Mutational Analysis of a Minibinder Against LptE

A leucine projecting from a helix, with several arginines nearby, marked the site studied on the LPS-assembly lipoprotein LptE from Legionellales. Because all structures and binding effects here were model predictions, experiments might show something different.

Target sequence: MLTATLTLCNGCSLHLQQLDDFPSTLSTVYITQPSTYDHGLTQELSRFFRRMHVSIVKSSALSPITITPSSIHYTSESKALNSGSNAISTTYLLHATISVLDKQGHTILGPKSFSSSETLSQNSTIINTSARNTLMYSQLTRTIMPSITAWLTSDNSKNTLQIAIEHSHDH

Starting sequence of the 65-residue binder: SYKEEIRQAVKEKQKRVIAFAERKGISTKDFRMAFNLIFDAVEGGDYDMVEERMKTLEKLVASIQ

Here is the predicted structure of the unmutated complex.
């Protein structure tokens, strides 16, 4: 009885500390497939969750938590570096918005916006711009992930996820 | 292991592609980035992504010729 009293609303940090381990409180997650080509963003999210020992399921009904990439935009812009030069500078930008939903489909984290960018200077010897853009967009997708995972593993996010997981069990 | 076999095959292809680019006097930066993405897919066990990224690499290589 004293243990249950210690866990009520008085900020029992012992229970919060025991539940700070992300993998021990979440066993499954559903990741929605974005409607646009995502250059591996869902793969990177899946890789993150698998490293945290969280299984990826095929339906939101199988998980207390759904990760929703709701806006994904890849852009590039090229400029000549000097007049009369074959040297070009291309800036690649990824902008992505991520939301987390509970089992009822209510947003519990986000929407939160993230960006990554990279500028590449290159001679004009390689002319397959589509293949280069595909590689650069895949690289941006890889490099945006630390900011997304830092957000998902922040104290506020872990706290919110734990509450949502506990409420999914109360029904 | 299968992952180790794939890793070694990609590493051998990387050596050949980098040597080819150096022989042509072409920057190796795009090719090194392409191989880094392929290795990441190998380590993640996503072999469909390995195939996709290998196809993109082959398009880059073909554009030199």
């Amino acid at each position: 009885m004293l243990t249950a009293t210690l866990t009520l609303c008085n900020g029992c940090s012992l229970h919060l500390q025991q539940l700070d381990d992300f993998p021990s409180t979440l066993s499954t997650v559903y990741i929605t497939q974005p409607s646009t080509y995502d250059h591996g963003l869902t793969q990177e999210l899946s890789r993150f969750f698998r490293r945290m020992h969280v299984s990826i399921v095929k339906s939101s009904a199988l998980s207390p938590i759904t990760i929703t990439p709701s806006s994904i935009h890849y852009t590039s812009e090229s400029k000549a570096l000097n007049s009369g030069s074959n040297a070009i500078s291309t800036t690649y930008l990824l902008h992505a918005t991520i939301s987390v939903l509970d089992k009822q489909g209510h947003t519990i984290l986000g929407p939160k916006s993230f960006s990554s960018s990279e500028t590449l200077s290159q001679n004009s010897t390689i002319i397959n711009t589509s293949a280069r853009n595909t590689l650069m967009y895949s690289q941006l997708t890889r490099t945006i992930m630390p900011s997304i995972t830092a957000w998902l593993t922040s104290d506020n996010s872990k706290n919110t996820l734990q509450i949502a997981i506990e409420h999914s069990h109360d029904h | 292991s299968y992952k180790e076999e794939i890793r070694q095959a990609v590493k051998e292809k990387q050596k050949r592609v980098i040597a080819f680019a150096e022989r042509k006097g072409i920057s190796t930066k795009d090719f090194r980035m392409a191989f880094n993405l392929i290795f990441d897919a190998v380590e993640g066990g996503d072999y469909d992504m390995v195939e996709e990224r290998m196809k993109t690499l082959e398009k880059l290589v073909a554009s030199i010729q």

The binder faced the target with its second and third helices. Its Met33, Leu37, Thr56 and Leu60 lay against the target helix bearing that leucine, Leu135, while its Asp30 and Asp40 formed salt bridges with target Arg132 and Arg142, respectively. Each mutant was made from the running best, initially this design, and compared with it.

1. The first mutant changed leucine 60 to glutamine in the binder's third helix, where the leucine had rested on target Ala131. Predicted binding was far weaker, and the mutation was dropped. The binder could not be placed reliably, possibly because a polar amide was a poor partner for the alanine's methyl group.

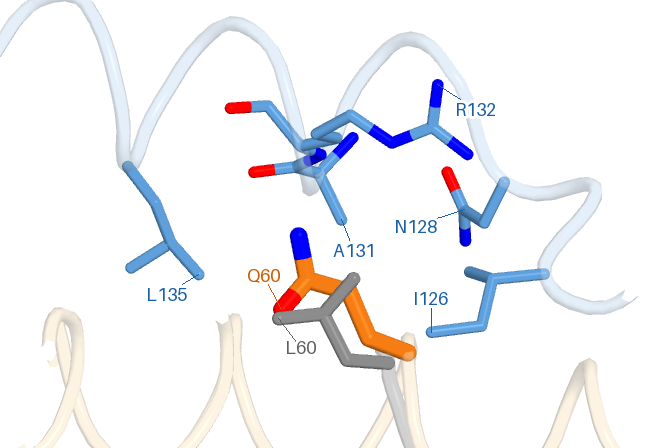
Leucine 60 to glutamine, overlaid on the earlier pose near Ala131, Arg132 and Leu135, with the old side chain gray, the new one orange and target residues blue. In every panel, a dashed line is a polar contact in that particular model; the description keeps to bonds found in a majority of the models.

2. Near the binder's C-terminus, a loop residue that grazed target Ile126 was mutated, isoleucine 64 to tryptophan. Predicted affinity was essentially unchanged, so the isoleucine stayed. The indole lay against target Ile126 and Ile127, but extra contact at this probably mobile end seemed to count for little.

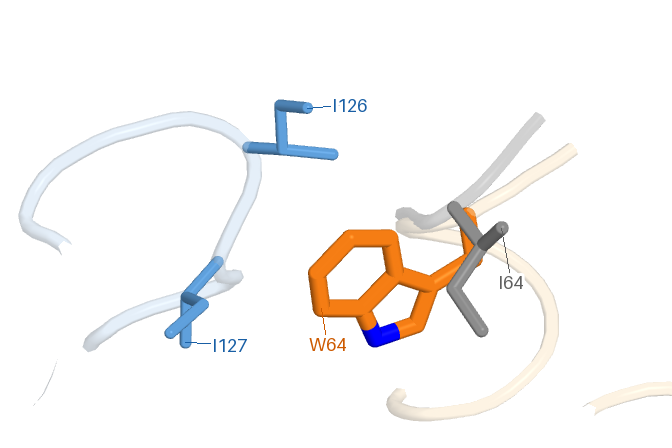
Isoleucine 64 to tryptophan, with target Ile126 and Ile127.

3. Mutating glutamate 43 to aspartate shortened an acidic side chain in the second helix that had only brushed target Arg47. The mutation was predicted to be harmless but offered no gain, and was not kept. The aspartate made no consistent target contact, suggesting that the original one had contributed little.

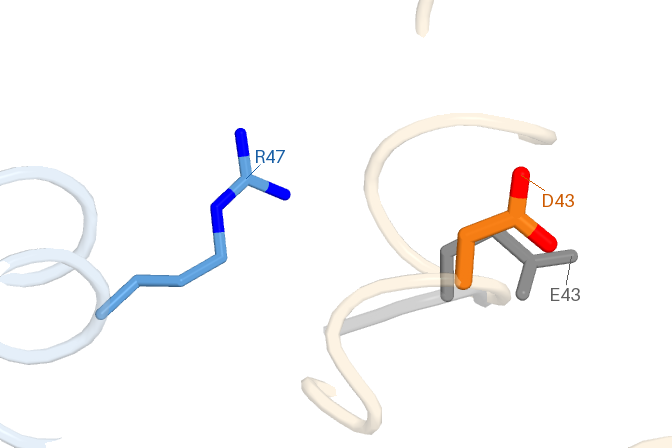
Glutamate 43 to aspartate, with target Arg47.

4. The next mutant took methionine 49 to asparagine, at a third-helix position that lay against target Gln43. The modelled interface deteriorated, and the running best stood. Asparagine still touched Gln43, but being short and polar it may have covered the glutamine's methylene groups less well.

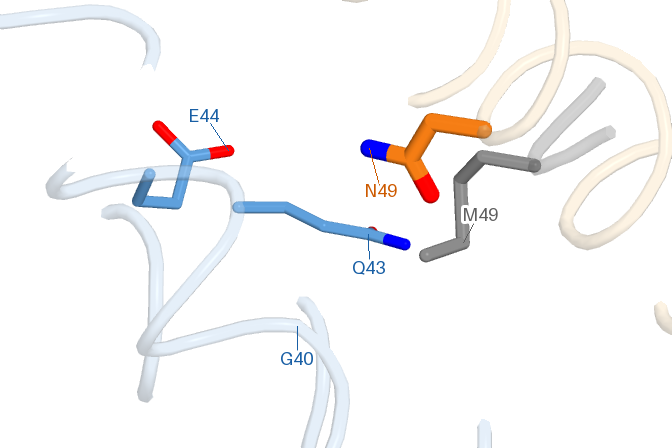
Methionine 49 to asparagine, with target Gly40, Gln43 and Glu44.

5. In the second helix, methionine 33 to tyrosine replaced a residue nestled against target Met136 and Gln139. This was expected to reduce affinity greatly and was rejected. No dependable binding mode emerged; a broad, rigid ring may not have fitted where a flexible chain had.

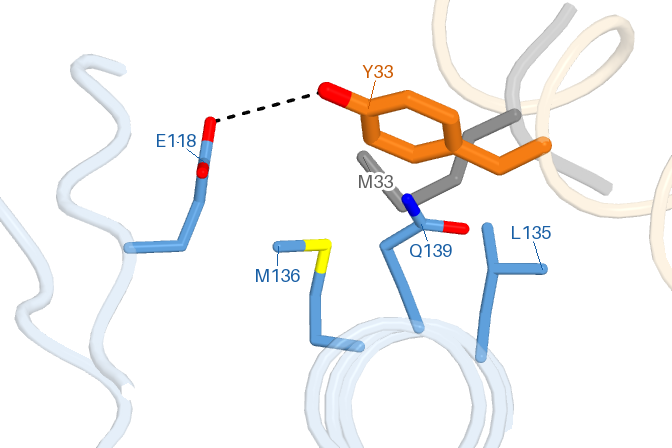
Methionine 33 to tyrosine, with target Leu135, Met136 and Gln139.

6. The binder's contact with target Gln43 was varied again, with methionine 49 to leucine. Predicted affinity was higher, and this mutant became the running best. Leucine touched the same residue, so a new partner did not explain the gain. It may have supplied nonpolar surface with less flexibility to lose on binding.

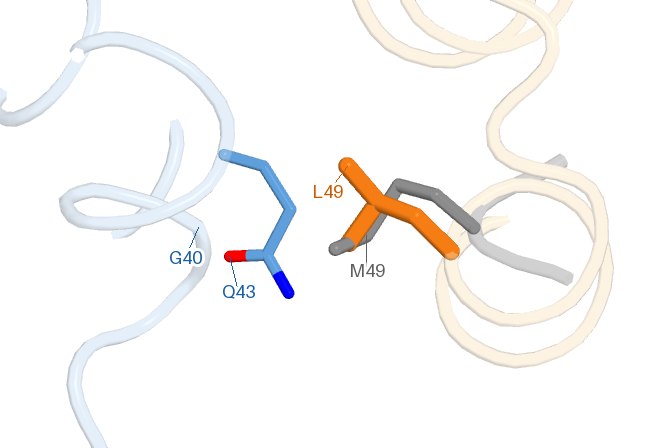
Methionine 49 to leucine, with target Gly40 and Gln43.

7. Mutating leucine 60 to aspartate put a negative charge where the binder had met target Ala131. The mutation was predicted to be very harmful and was discarded. The complex lost any well-defined arrangement, consistent with the cost of stripping water from a carboxylate against a nonpolar surface.

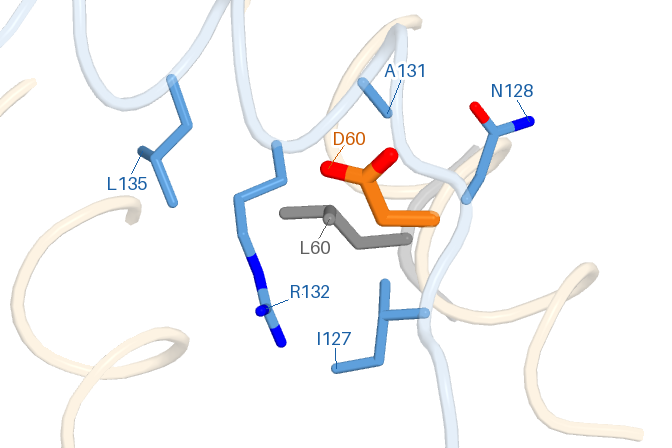
Leucine 60 to aspartate, overlaid on the earlier pose near target Ala131, Arg132 and Leu135.

8. The same contact with target Ala131 was altered by leucine 60 to histidine. Predicted binding was much weaker, and leucine was retained. The binder's position was again uncertain. Amide, acid and imidazole had now fared alike, which pointed to a need for hydrophobic character here.

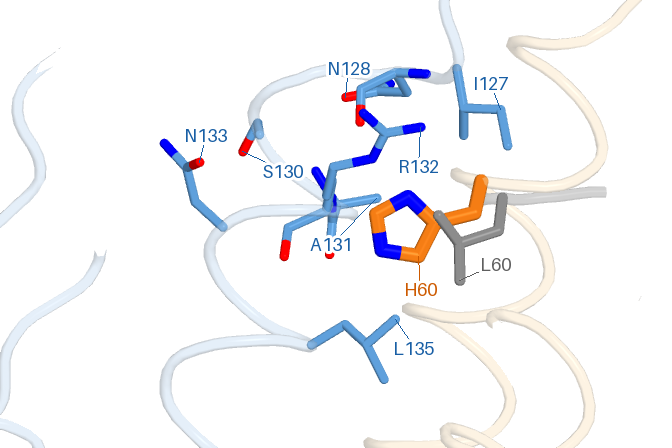
Leucine 60 to histidine, overlaid on the earlier pose near target Asn128, Ala131 and Leu135.

9. In the running best, binder Met33 touched target Leu135 as well as Met136 and Gln139. With methionine 33 to glutamine, predicted affinity was far lower, and the mutant was set aside. It could not be docked with confidence. Since glutamine is nearly as long as methionine, the loss was probably due to polarity.

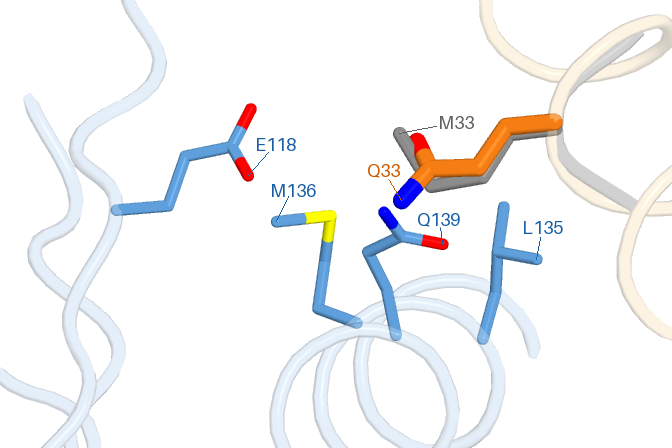
Methionine 33 to glutamine, overlaid on the earlier pose near target Leu135, Met136 and Gln139.

10. Mutating threonine 56 to glutamine lengthened a third-helix residue seated against target Ala131, Thr134 and Leu135. The modelled interface deteriorated sharply, so threonine remained. No reliable placement was found, perhaps because the closely apposed helices left no room for a longer polar chain.

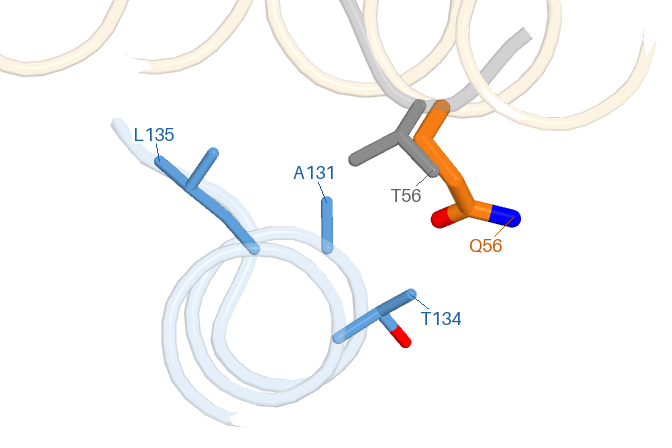
Threonine 56 to glutamine, with target Ala131, Thr134 and Leu135.

11. In the first helix, tyrosine 2 to leucine changed a residue that had no lasting contact with the target. The mutation was expected to enhance affinity and joined Leu49 in the running best. Leucine made no lasting contact either, leaving the gain unexplained by the interface; an effect on the binder's own fold was one possibility.

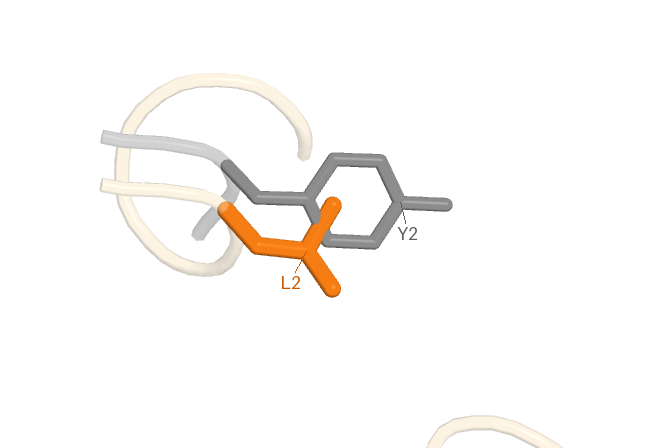
Tyrosine 2 to leucine, with no target residue close enough to be drawn.

12. The mutation of alanine 34 to isoleucine enlarged a second-helix residue that had lightly touched target Leu135. Predicted binding was far weaker, and it was not adopted. The binding mode became uncertain, plausibly because the β-branched side chain crowded Leu135 or disturbed the binder's helix.

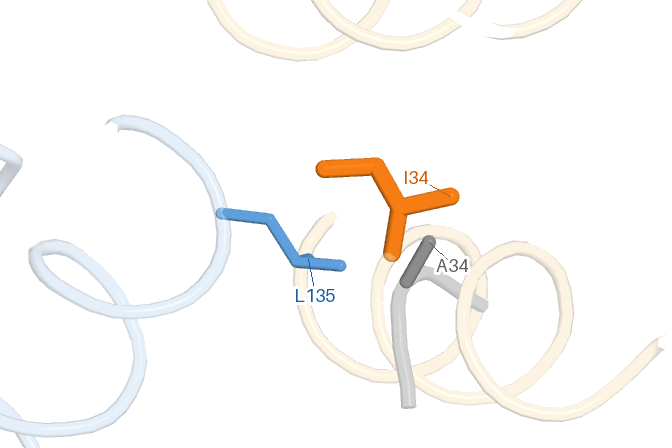
Alanine 34 to isoleucine, with target Leu135.

13. Another mutant changed methionine 33 to valine, opposite target Leu135, Met136 and Gln139. This was predicted to be strongly harmful, and methionine was kept. No trustworthy complex resulted. Valine is nonpolar but short, so, taken with tyrosine and glutamine, it suggested that the position needed reach, flexibility and hydrophobicity together.

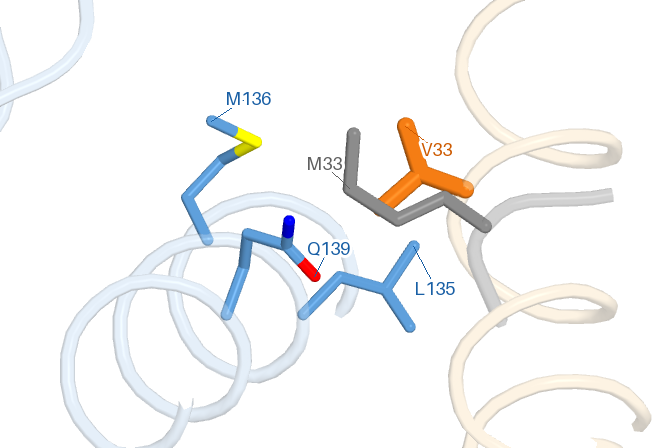
Methionine 33 to valine, with target Leu135, Met136 and Gln139.

14. Mutating leucine 49 to methionine restored the original residue where leucine now sat against target Gly40 and Gln43. Predicted affinity was lower, and Leu49 stayed in the running best. Methionine only skimmed both residues, supporting the inference that leucine fitted this shallow surface more snugly.

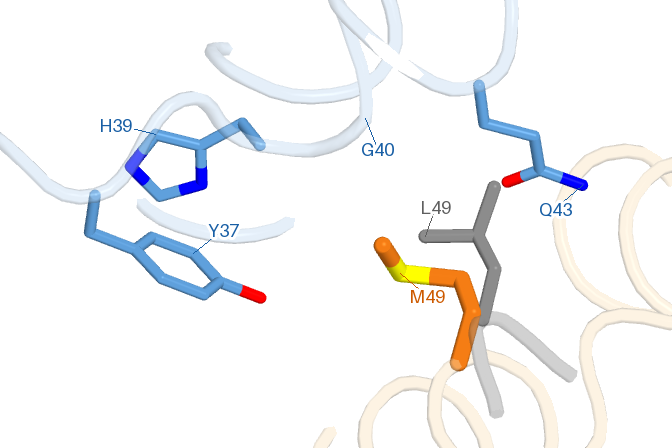
Leucine 49 to methionine, with target Gly40 and Gln43.

15. The light contact with target Leu135 was changed again by alanine 34 to proline. Predicted affinity was much lower, and the mutant was abandoned. Its placement on the target was unreliable. Proline lacks the backbone amide hydrogen that a helix uses, and probably distorted the segment carrying binder Met33 and Leu37.

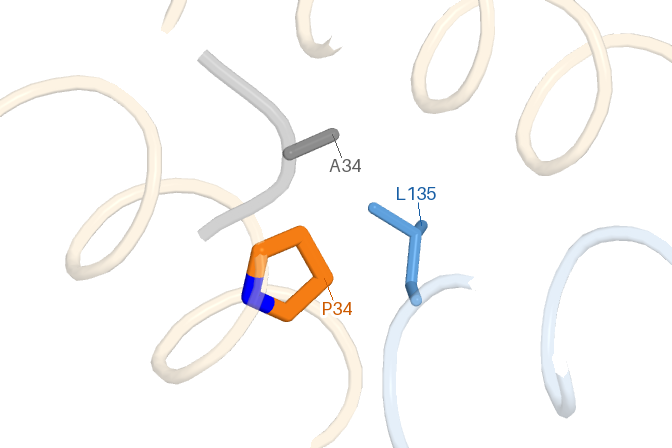
Alanine 34 to proline, with target Leu135.

16. Mutating aspartate 30 to glutamate extended a second-helix residue that touched target Ile126, Arg132 and Leu135 and formed a salt bridge with the arginine. The modelled interface improved, and the mutation was carried forward. Glutamate kept Ile126 and Leu135 but lost Arg132, so the contacts did not readily explain the gain. Its extra methylene or greater helix propensity may have helped.

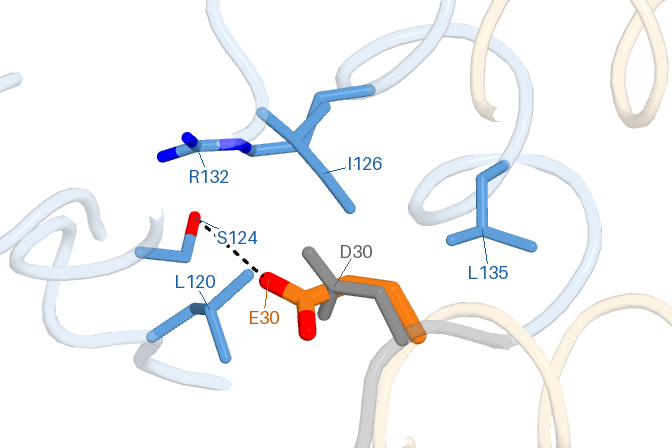
Aspartate 30 to glutamate, with target Ile126, Arg132 and Leu135.

The best design overall combined tyrosine 2 to leucine, aspartate 30 to glutamate and methionine 49 to leucine. Its interface was modelled with confidence, and its predicted binding was far stronger than that of the starting design.

Final sequence: SLKEEIRQAVKEKQKRVIAFAERKGISTKEFRMAFNLIFDAVEGGDYDLVEERMKTLEKLVASIQ

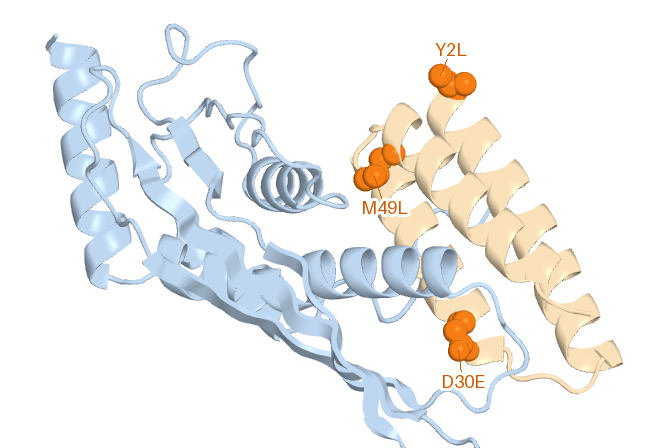
The final complex, with the target pale blue, the binder pale orange and side chains that differ from the start as orange spheres.

Overall, the predictions favored a close, largely nonpolar fit along the target helix from Ala131 to Gln139. On the binder, this meant long, flexible Met33 against target Leu135, Met136 and Gln139, hydrophobic Leu60 against Ala131 and Leu135, and compact Thr56 and Ala34 beside Leu135. Leucine was the preferred cover for target Gln43 at binder position 49. Glutamate was favored at position 30 even without the salt bridge, as was leucine at position 2, away from the interface.

In the final model, binder Leu37 also lay against target Ser138, Gln139 and Arg142, Asp40 paired with target Arg47 and Arg142 despite the nearby like charge of Glu44, and Glu52 hydrogen-bonded to target Tyr37. These three binder positions were never varied, so their importance remained untested. The predictions were indifferent to the mutations tried at 43 and 64. They disfavored polar or charged residues at 60, asparagine at 49, glutamine at 56, isoleucine or proline at 34, and aromatic, polar or short replacements at 33.